Q: What are the sequences?

A: The target, an EthD domain-containing protein from Bacillales: MAKMVIMYEEPKDKEKFDEHYFNVHVPLGRNIPNIIKDSVHRVVGSQNTQLNLYLITILEFENMEKLQKAFASPEAKLAEEDGQNFFQYLEKPPIISIID

The starting antibody Fv: VH: EVQLQESGPSLVKPSQTLSLTCSVTGDSITSSFWSWIRKFPGNKLEYMGYILSSGSALYHPSLKSRISITRDTSKNQYYLQLNSVTTEDTATYYCARGGLLYWGQGTSVTVSS VL: DIVLTQSPATLSVTPGDSVSLSCRASQSVDTLLHWYQQKSHESPRLLIKYATELHSGIPSRFSGSGSGTDFTLSINSVETEDFGMYFCQQIYSILFTFGGGTKLEIK

The predicted pose of the binder on its target:
């Protein structure tokens, strides 16, 4: 089991971020091969952090090999390039972690 | 706030190209993505496609080779072209901002010989 | 394609009644579902976003519930201005689809 965890801090334009992210970015991400499950979570509270966390996306893969192949795919490149369409709504880039 | 207004012909002959314009005020077309939707007689809604802030467009596969969505950022307008229309393309056409929170008034288009 | 099936097709009620409108998806769409109202000669108006979030400016008598495949729009104490068409829309897939609609009419 391998997971990619993508954390967003509160956007400067929440309405436009939500519109783009849920209508465009999330569906593009679903085209990435080898994803077992994807989920998007609104952050309802945080403790012991200075981060103003807003939204967390989790992508699940069978193993690290499948994750690495997925992110070498042309579908993953299209999803990455989509950042140019919604980064204008963010103060900071997302925080990305890979976990087991 | 943001306003969208459709314009174009109300009557188009079969096999011709339907061309519509959406004029946007109160927001920049490069600061969001923009959609075309249509409503058929009998109240069925169909999402046709969108144009991203980058200028790239995406289309519903059922319309694939017939549809084009483009823009002119200097006029703050975006456009629908639908080629080779038939009477089945008779509908009210709406432009809308992205997540469909803001809709134009709609423009009725009849395809008839 | 994700098919959204709305029921009933027509719902006849008296002002003051409370009603529920159903939208069933052919596959899970998580909470990525919106509800719209469309009155005669008007553009659709967003009521509920992301299955449960009341859109700004919409009266609190409207509410949404559900996740996965089964969704409900509820109107507590229907008012005369509420009659019209109601549509659900999924935003789970890039090919957004709408339900066939429910007509809410006066009895």
């Amino acid at each position: 089991m391998a997971k990619m965890v993508i954390m967003y801090e509160e956007p400067k334009d929440k309405e436009k971020f939500d519109e783009h992210y849920f209508n465009v970015h999330v569906p593009l991400g679903r085209n990435i091969p080898n994803i077992i499950k994807d989920s998007v979570h609104r952050v309802v509270g945080s403790q012991n952090t200075q981060l103003n966390l807003y939204l967390i996306t989790i992508l699940e893969f069978e193993n690290m090999e499948k994750l690495q192949k997925a992110f070498a795919s042309p579908e993953a490149k299209l999803a990455e390039e989509d950042g140019q369409n919604f980064f204008q709504y963010l103060e900071k880039p997302p925080i990305i972690s890979i976990i087991d | 706030e943001v306003q969208l207004q459709e314009s174009g012909p109300s009557l188009v002959k079969p096999s011709q190209t339907l061309s519509l314009t959406c004029s946007v005020t109160g927001d920049s077309i490069t600061s969001s993505f923009w959609s075309w939707i249509r409503k058929f007689p009998g109240n069925k809604l169909e999402y046709m496609g969108y144009i991203l802030s980058s200028g790239s467009a995406l289309y519903h596969p059922s319309l694939k080779s017939r549809i084009s969505i483009t823009r002119d950022t200097s006029k703050n307008q975006y456009y629908l072209q639908l080629n080779s229309v038939t009477t089945e393309d008779t509908a009210t056409y709406y432009c809308a901002r992205g997540g469909l929170l803001y809709w134009g008034q709609g423009t009725s288009v009849t395809v008839s010989s | 394609d994700i098919v959204l099936t709305q029921s009933p097709a027509t719902l006849s009620v008296t002002p003051g009644d409370s009603v529920s409108l159903s939208c069933r998806a052919s596959q899970s769409v998580d909470t990525l579902l919106h509800w719209y109202q469309q009155k005669s000669h008007e553009s659709p108006r967003l009521l509920i976003k992301y299955a449960t979030e009341l859109h700004s400016g919409i009266p609190s008598r409207f509410s949404g519930s559900g996740s996965g495949t089964d969704f409900t729009l509820s109107i507590n104490s229907v008012e005369t201005e509420d009659f019209g068409m109601y549509f659900c829309q999924q935003i789970y897939s890039i090919l957004f689809t709408f339900g066939g609609g429910t007509k809410l009419e006066i009895k």

Q: Where is the site?

A: It is largely helical, with charged E15, K16, E19 and R30, hydrophobic F22, V24 and P27, and polar Q84 and N85. Target residues have no prefix, while H: and L: mark the antibody's heavy and light chains, each numbered sequentially. Nothing here has been made or tested; all structures and binding effects are predictions. Each round is compared with the best design so far.

Q: Evaluate L to I at position H:58, G to S at H:99 and L to S at H:101.

A: No discernible effect on affinity is predicted, so the starting design stays. H:58 makes no steady contact either way. In CDR-H3, H:S99 adds hydrogen bonds to E19, but H:S101 gives up leucine's packing on E15 and E19, and H:R97 loses its salt bridge to E19. Gains and losses may cancel.

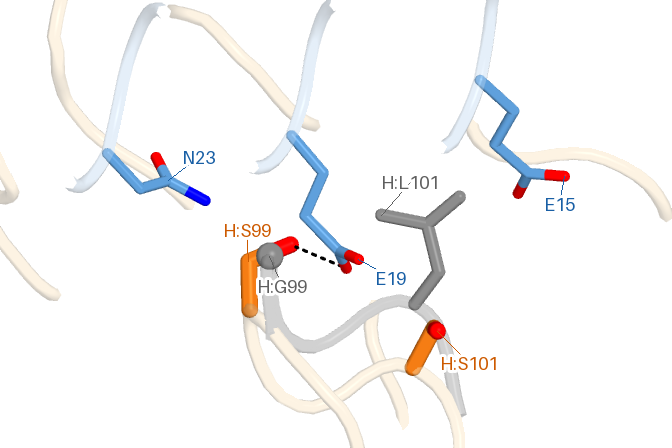
G to S at H:99 and L to S at H:101 near E15, E19 and N23, with old side chains gray, new ones orange and target residues blue. Each close-up shows one of several predicted models, with close polar atoms joined by dashes; some don't hold up in repeat predictions, and the text doesn't count them.

Q: Would F to S at H:33, L to Y at H:52 and Y to S at H:102 hurt binding?

A: Yes, they are predicted to hurt badly. H:F33 lies against E19, H20, N23 and V24, H:L52 against V24 and N85, and H:Y102 hydrogen-bonds to E15. The variant has no reliable pose, but trading aromatic rings for small serines plausibly strips away much of that contact.

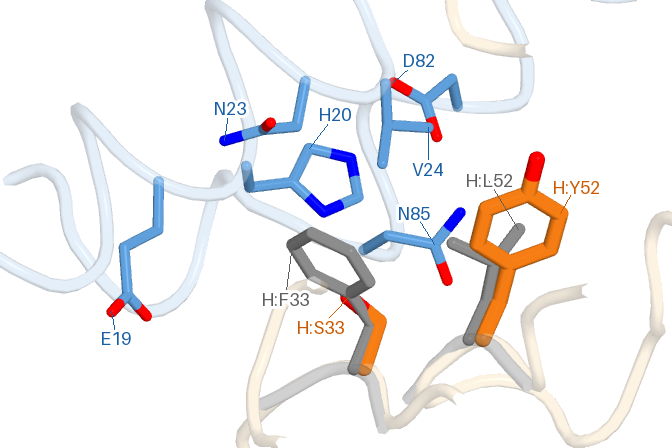
L to Y at H:52 and F to S at H:33, laid onto the earlier pose, near H20, V24 and N85.

Q: How do R to V at H:97 and Y to W at L:50 look?

A: Very poor: predicted binding deteriorates sharply, and the pose becomes uncertain. Valine cannot replace the salt bridges from H:R97 to E15 and E19. Tryptophan may also fit badly where L:Y50 rests on F22 and hydrogen-bonds to the D18 backbone.

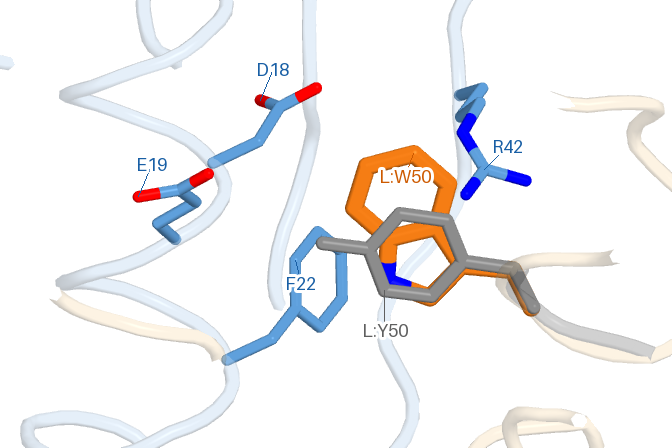
Y to W at L:50, near D18 and F22.

Q: Is it true that D to G at H:27 and L to I at L:32 leave binding unaffected?

A: No, binding is expected to drop steeply. Glycine removes the charge that pairs H:D27 with K16, and isoleucine branches closer to the backbone than the leucine touching F22. Either could matter, and there is no dependable pose to consult.

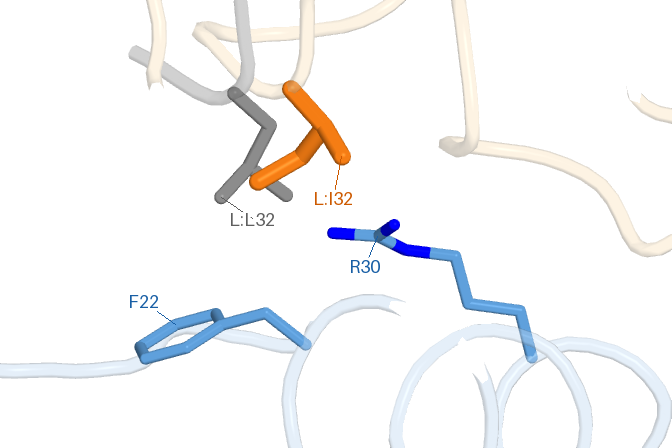
L to I at L:32, near F22 and R30.

Q: Classify Y to M at H:50 with L to I at H:58: enhancing, neutral or detrimental?

A: Enhancing, by prediction, and both are carried forward. In CDR-H2, methionine packs on V24 as tyrosine did, perhaps fitting more easily because it is flexible, while H:58 still has no steady contact. H:T30 gains a backbone hydrogen bond to Q88, but the links from L:Y50 to D18 and L:E53 to R42 disappear. The contacts do not clearly explain the gain.

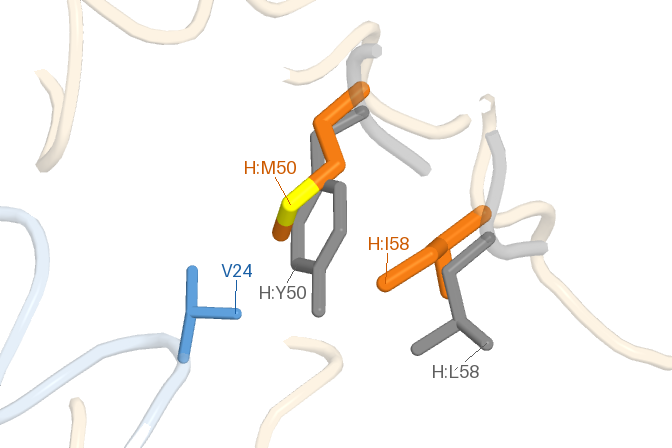
Y to M at H:50 and L to I at H:58, shown with V24.

Q: What happens to affinity with S to D at H:54 and I to V at L:94?

A: Computed affinity holds steady, so neither is kept. Aspartate retains serine's hydrogen bonding to N85 and extends it to Q84. The smaller valine in CDR-L3 touches P27 instead of V24 and L28, which may offset any benefit.

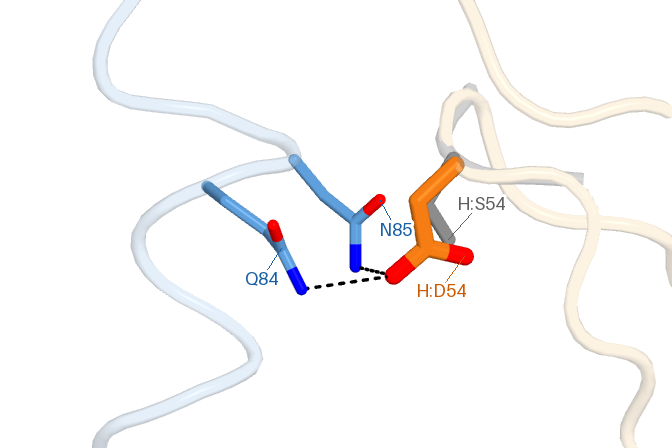
S to D at H:54, near Q84 and N85.

Q: Evaluate S to N at H:54, L to S at H:101 and I to L at L:94.

A: Predicted affinity increases, and all three join the best design so far. Asparagine's amide can both donate and accept hydrogen bonds, which suits Q84 and N85, and it bonds to both. H:S101 trades leucine's packing for a hydrogen bond to E19, a natural partner for a hydroxyl. L:L94 rests on P27 and L28 instead of V24 and L28. The credit cannot be divided among them.

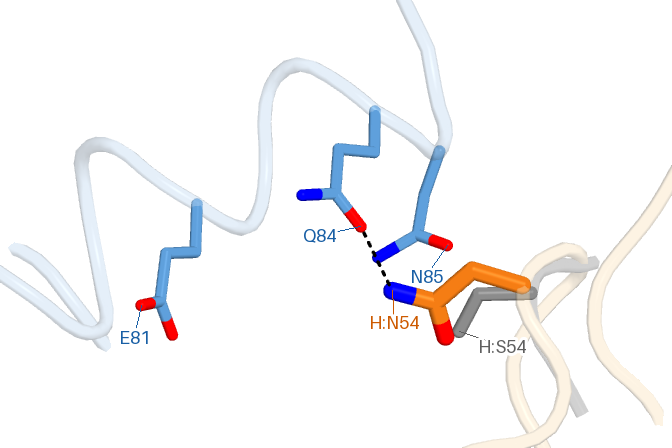
S to N at H:54, near E81, Q84 and N85.

Q: Would N to S at H:54 and G to S at H:99 hurt binding?

A: Yes, the prediction is weaker binding, so both are dropped. H:S54 loses the hydrogen bond to Q84. H:S99 bonds to E19, which glycine only grazes, yet the pair still does worse. The lost bond may matter, or serine may carry a cost in the loop.

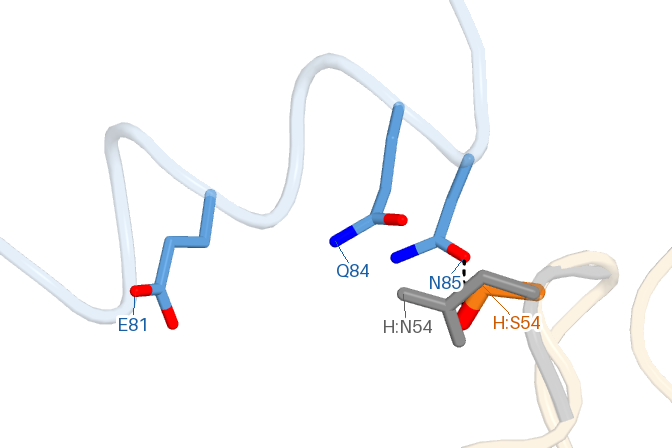
N to S at H:54, near E81, Q84 and N85.

Q: How do G to A at H:99, Y to F at L:50 and Y to W at L:92 look?

A: Very poor, with much weaker modelled binding. Alanine adds contact with E19. L:F50 stays on F22 but lacks the hydroxyl for the D18 backbone bond, which has returned in the best design so far. L:W92 keeps its packing and backbone bond to R30 but loses a further hydrogen bond there. The tyrosine hydroxyls may matter, as may glycine's flexibility.

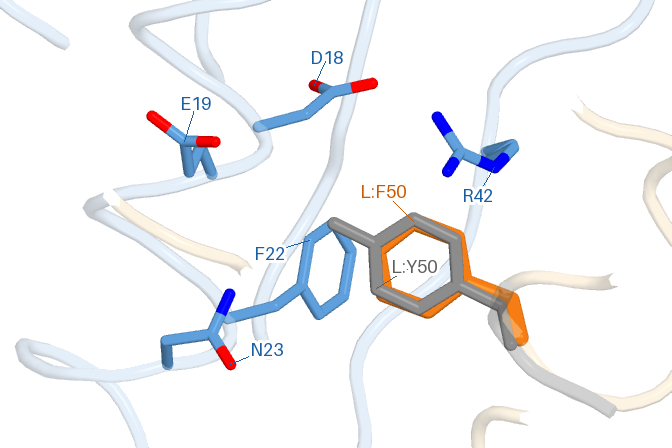
Y to F at L:50, near D18 and F22.

Q: Is it true that D to E at L:30 and F to V at L:96 leave binding unaffected?

A: No, binding is predicted to rise, and both are kept. In CDR-L1, glutamate preserves aspartate's salt bridge with R30, although it comes near the like-charged D38. Valine hardly reaches N23, where phenylalanine packed, and L:L94 gains contact with V24. Removing the ring may let CDR-L3 settle better, but neither substitution is tried alone.

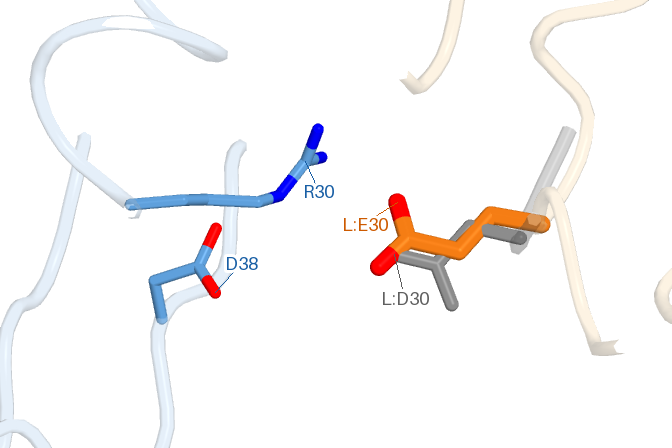
D to E at L:30, near R30 and D38.

Q: How would you classify S to E at L:93 with L to I at L:94?

A: Neutral in the predictions, so the design stays as it is. L:93 only brushes P27 with either side chain. Isoleucine keeps leucine's contacts with V24 and P27 and adds L28, suggesting that this hydrophobic patch accepts either shape.

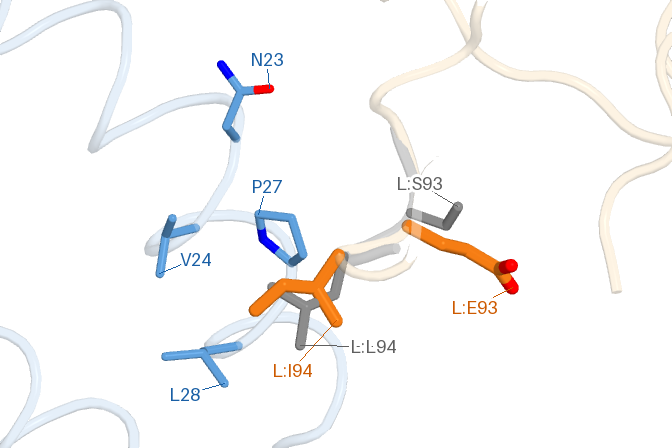
L to I at L:94 and S to E at L:93, near V24, P27 and L28.

Q: What happens with S to K at H:31 and G to S at H:98?

A: Predicted affinity falls sharply. In CDR-H1, lysine keeps the backbone bonds to K16 and Y89, but loses serine's side-chain bond to K16 and brings positive charge toward it. H:S98 makes only glancing contact, and H:S101 loses its bond to E19, perhaps because the loop shifts.

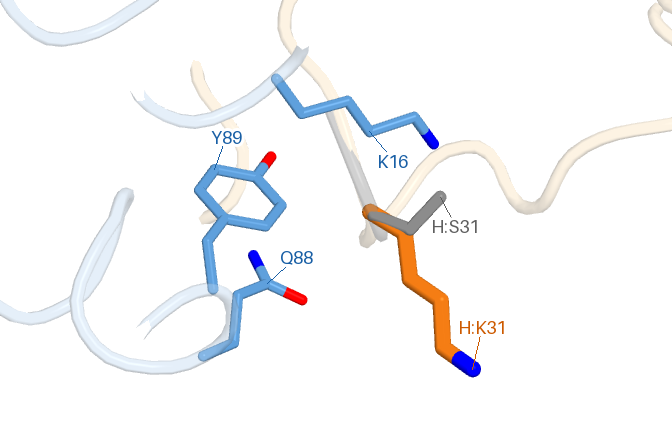
S to K at H:31, near K16, Q88 and Y89.

Q: Evaluate G to L at H:99 with S to N at L:93.

A: Computed affinity decreases greatly. L:93 remains marginal. Leucine presses on E19, which glycine scarcely meets, while H:S101 loses its hydrogen bond to E19 and H:S53 its bonds to N85. The added bulk may push the heavy chain out of position.

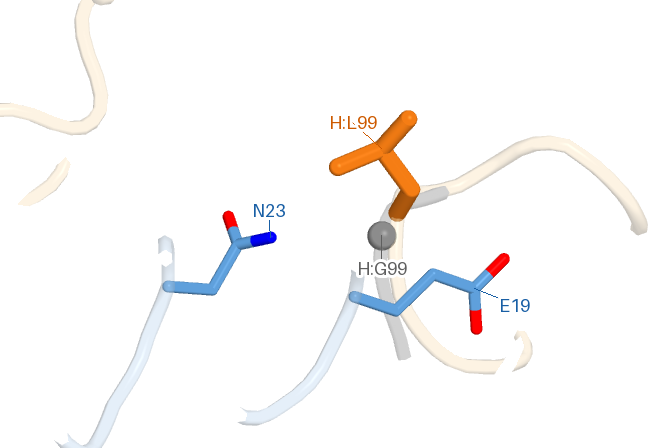
G to L at H:99, near E19 and N23.

Q: Would N to G at H:54, E to F at L:30 and Y to V at L:92 hurt?

A: Yes, a large loss is expected. Glycine retains only the backbone bond to N85, phenylalanine cannot form a salt bridge with R30, and valine gives up tyrosine's packing on R30. H:S53 also loses a bond to N85, and L:I91 leaves F22. Any of these losses could contribute.

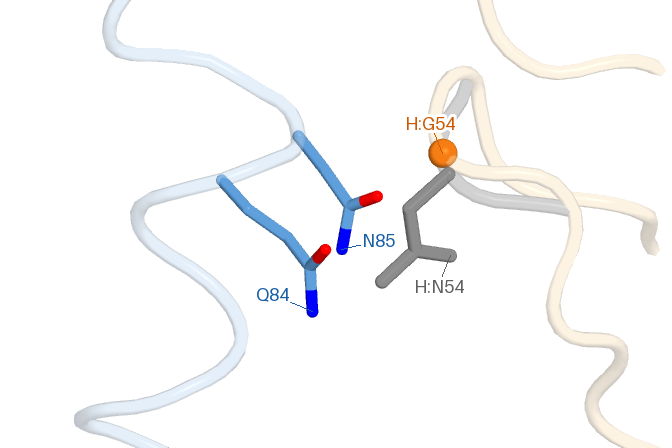
N to G at H:54, near Q84 and N85.

Q: How do L to F at H:52 and E to Q at L:53 look?

A: Very poor; modelled binding is far weaker. Phenylalanine touches V24 and N85 just as leucine does, and glutamine loses only a faint contact with R42. The contacts leave so large a drop unexplained, though the ring may be too bulky.

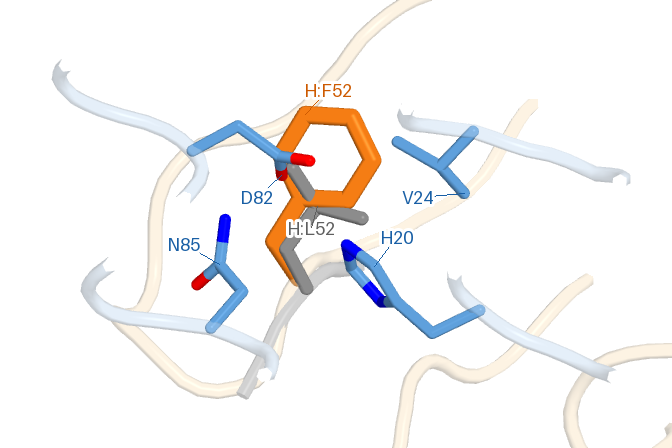
L to F at H:52, near V24 and N85.

Q: Is it true that F to I at H:33, N to F at H:54 and S to L at L:93 leave binding unaffected?

A: No, predicted binding drops heavily. H:I33 holds on to H20 but loses E19, N23 and V24. H:F54 lies against Q84 and N85 without asparagine's side-chain hydrogen bonds, and L:93 still just skims P27. The bonds from H:T30 to Q88 and H:S101 to E19 also go, and a regained salt bridge from L:E53 to R42 evidently does not compensate.

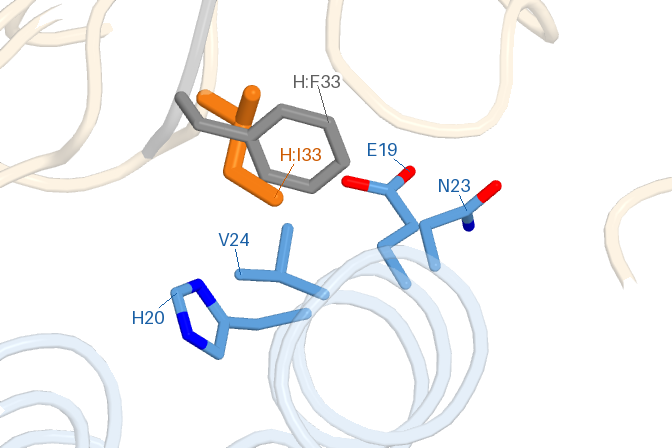
F to I at H:33, near E19, H20, N23 and V24.

Q: Which design comes out best?

A: The one from round 10, predicted to bind far better than the start, with a confidently modelled interface. It carries H:M50, H:N54, H:I58, H:S101, L:E30, L:L94 and L:V96.

Its sequence: VH: EVQLQESGPSLVKPSQTLSLTCSVTGDSITSSFWSWIRKFPGNKLEYMGMILSNGSAIYHPSLKSRISITRDTSKNQYYLQLNSVTTEDTATYYCARGGLSYWGQGTSVTVSS VL: DIVLTQSPATLSVTPGDSVSLSCRASQSVETLLHWYQQKSHESPRLLIKYATELHSGIPSRFSGSGSGTDFTLSINSVETEDFGMYFCQQIYSLLVTFGGGTKLEIK

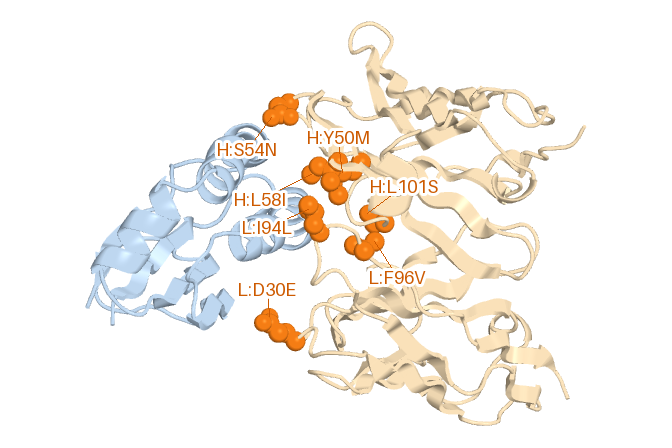
The whole final complex, with the target pale blue, the binder pale orange and side chains that differ from the start as orange spheres.

Q: What does this target want from a binder?

A: The predictions favor complementary charges: H:R97 for E15 and E19, H:D27 for K16, and an acid at L:30 for R30. They favor the broad ring of H:F33 across E19, H20, N23 and V24, leucine at H:52, L:L32, L:Y50 and L:I91 around F22, L:Y92 against R30, and leucine or isoleucine at L:94. Small polar side chains suit H:31, H:53 and H:101, and asparagine at H:54 suits Q84 and N85.

They disfavor removing those charges, shrinking H:33, placing rings at H:52 or H:54, and putting lysine beside K16. Glycine looks safest at H:98 and H:99, where no variant with a side chain improves. Since every round combines substitutions, these preferences for individual positions remain inferences.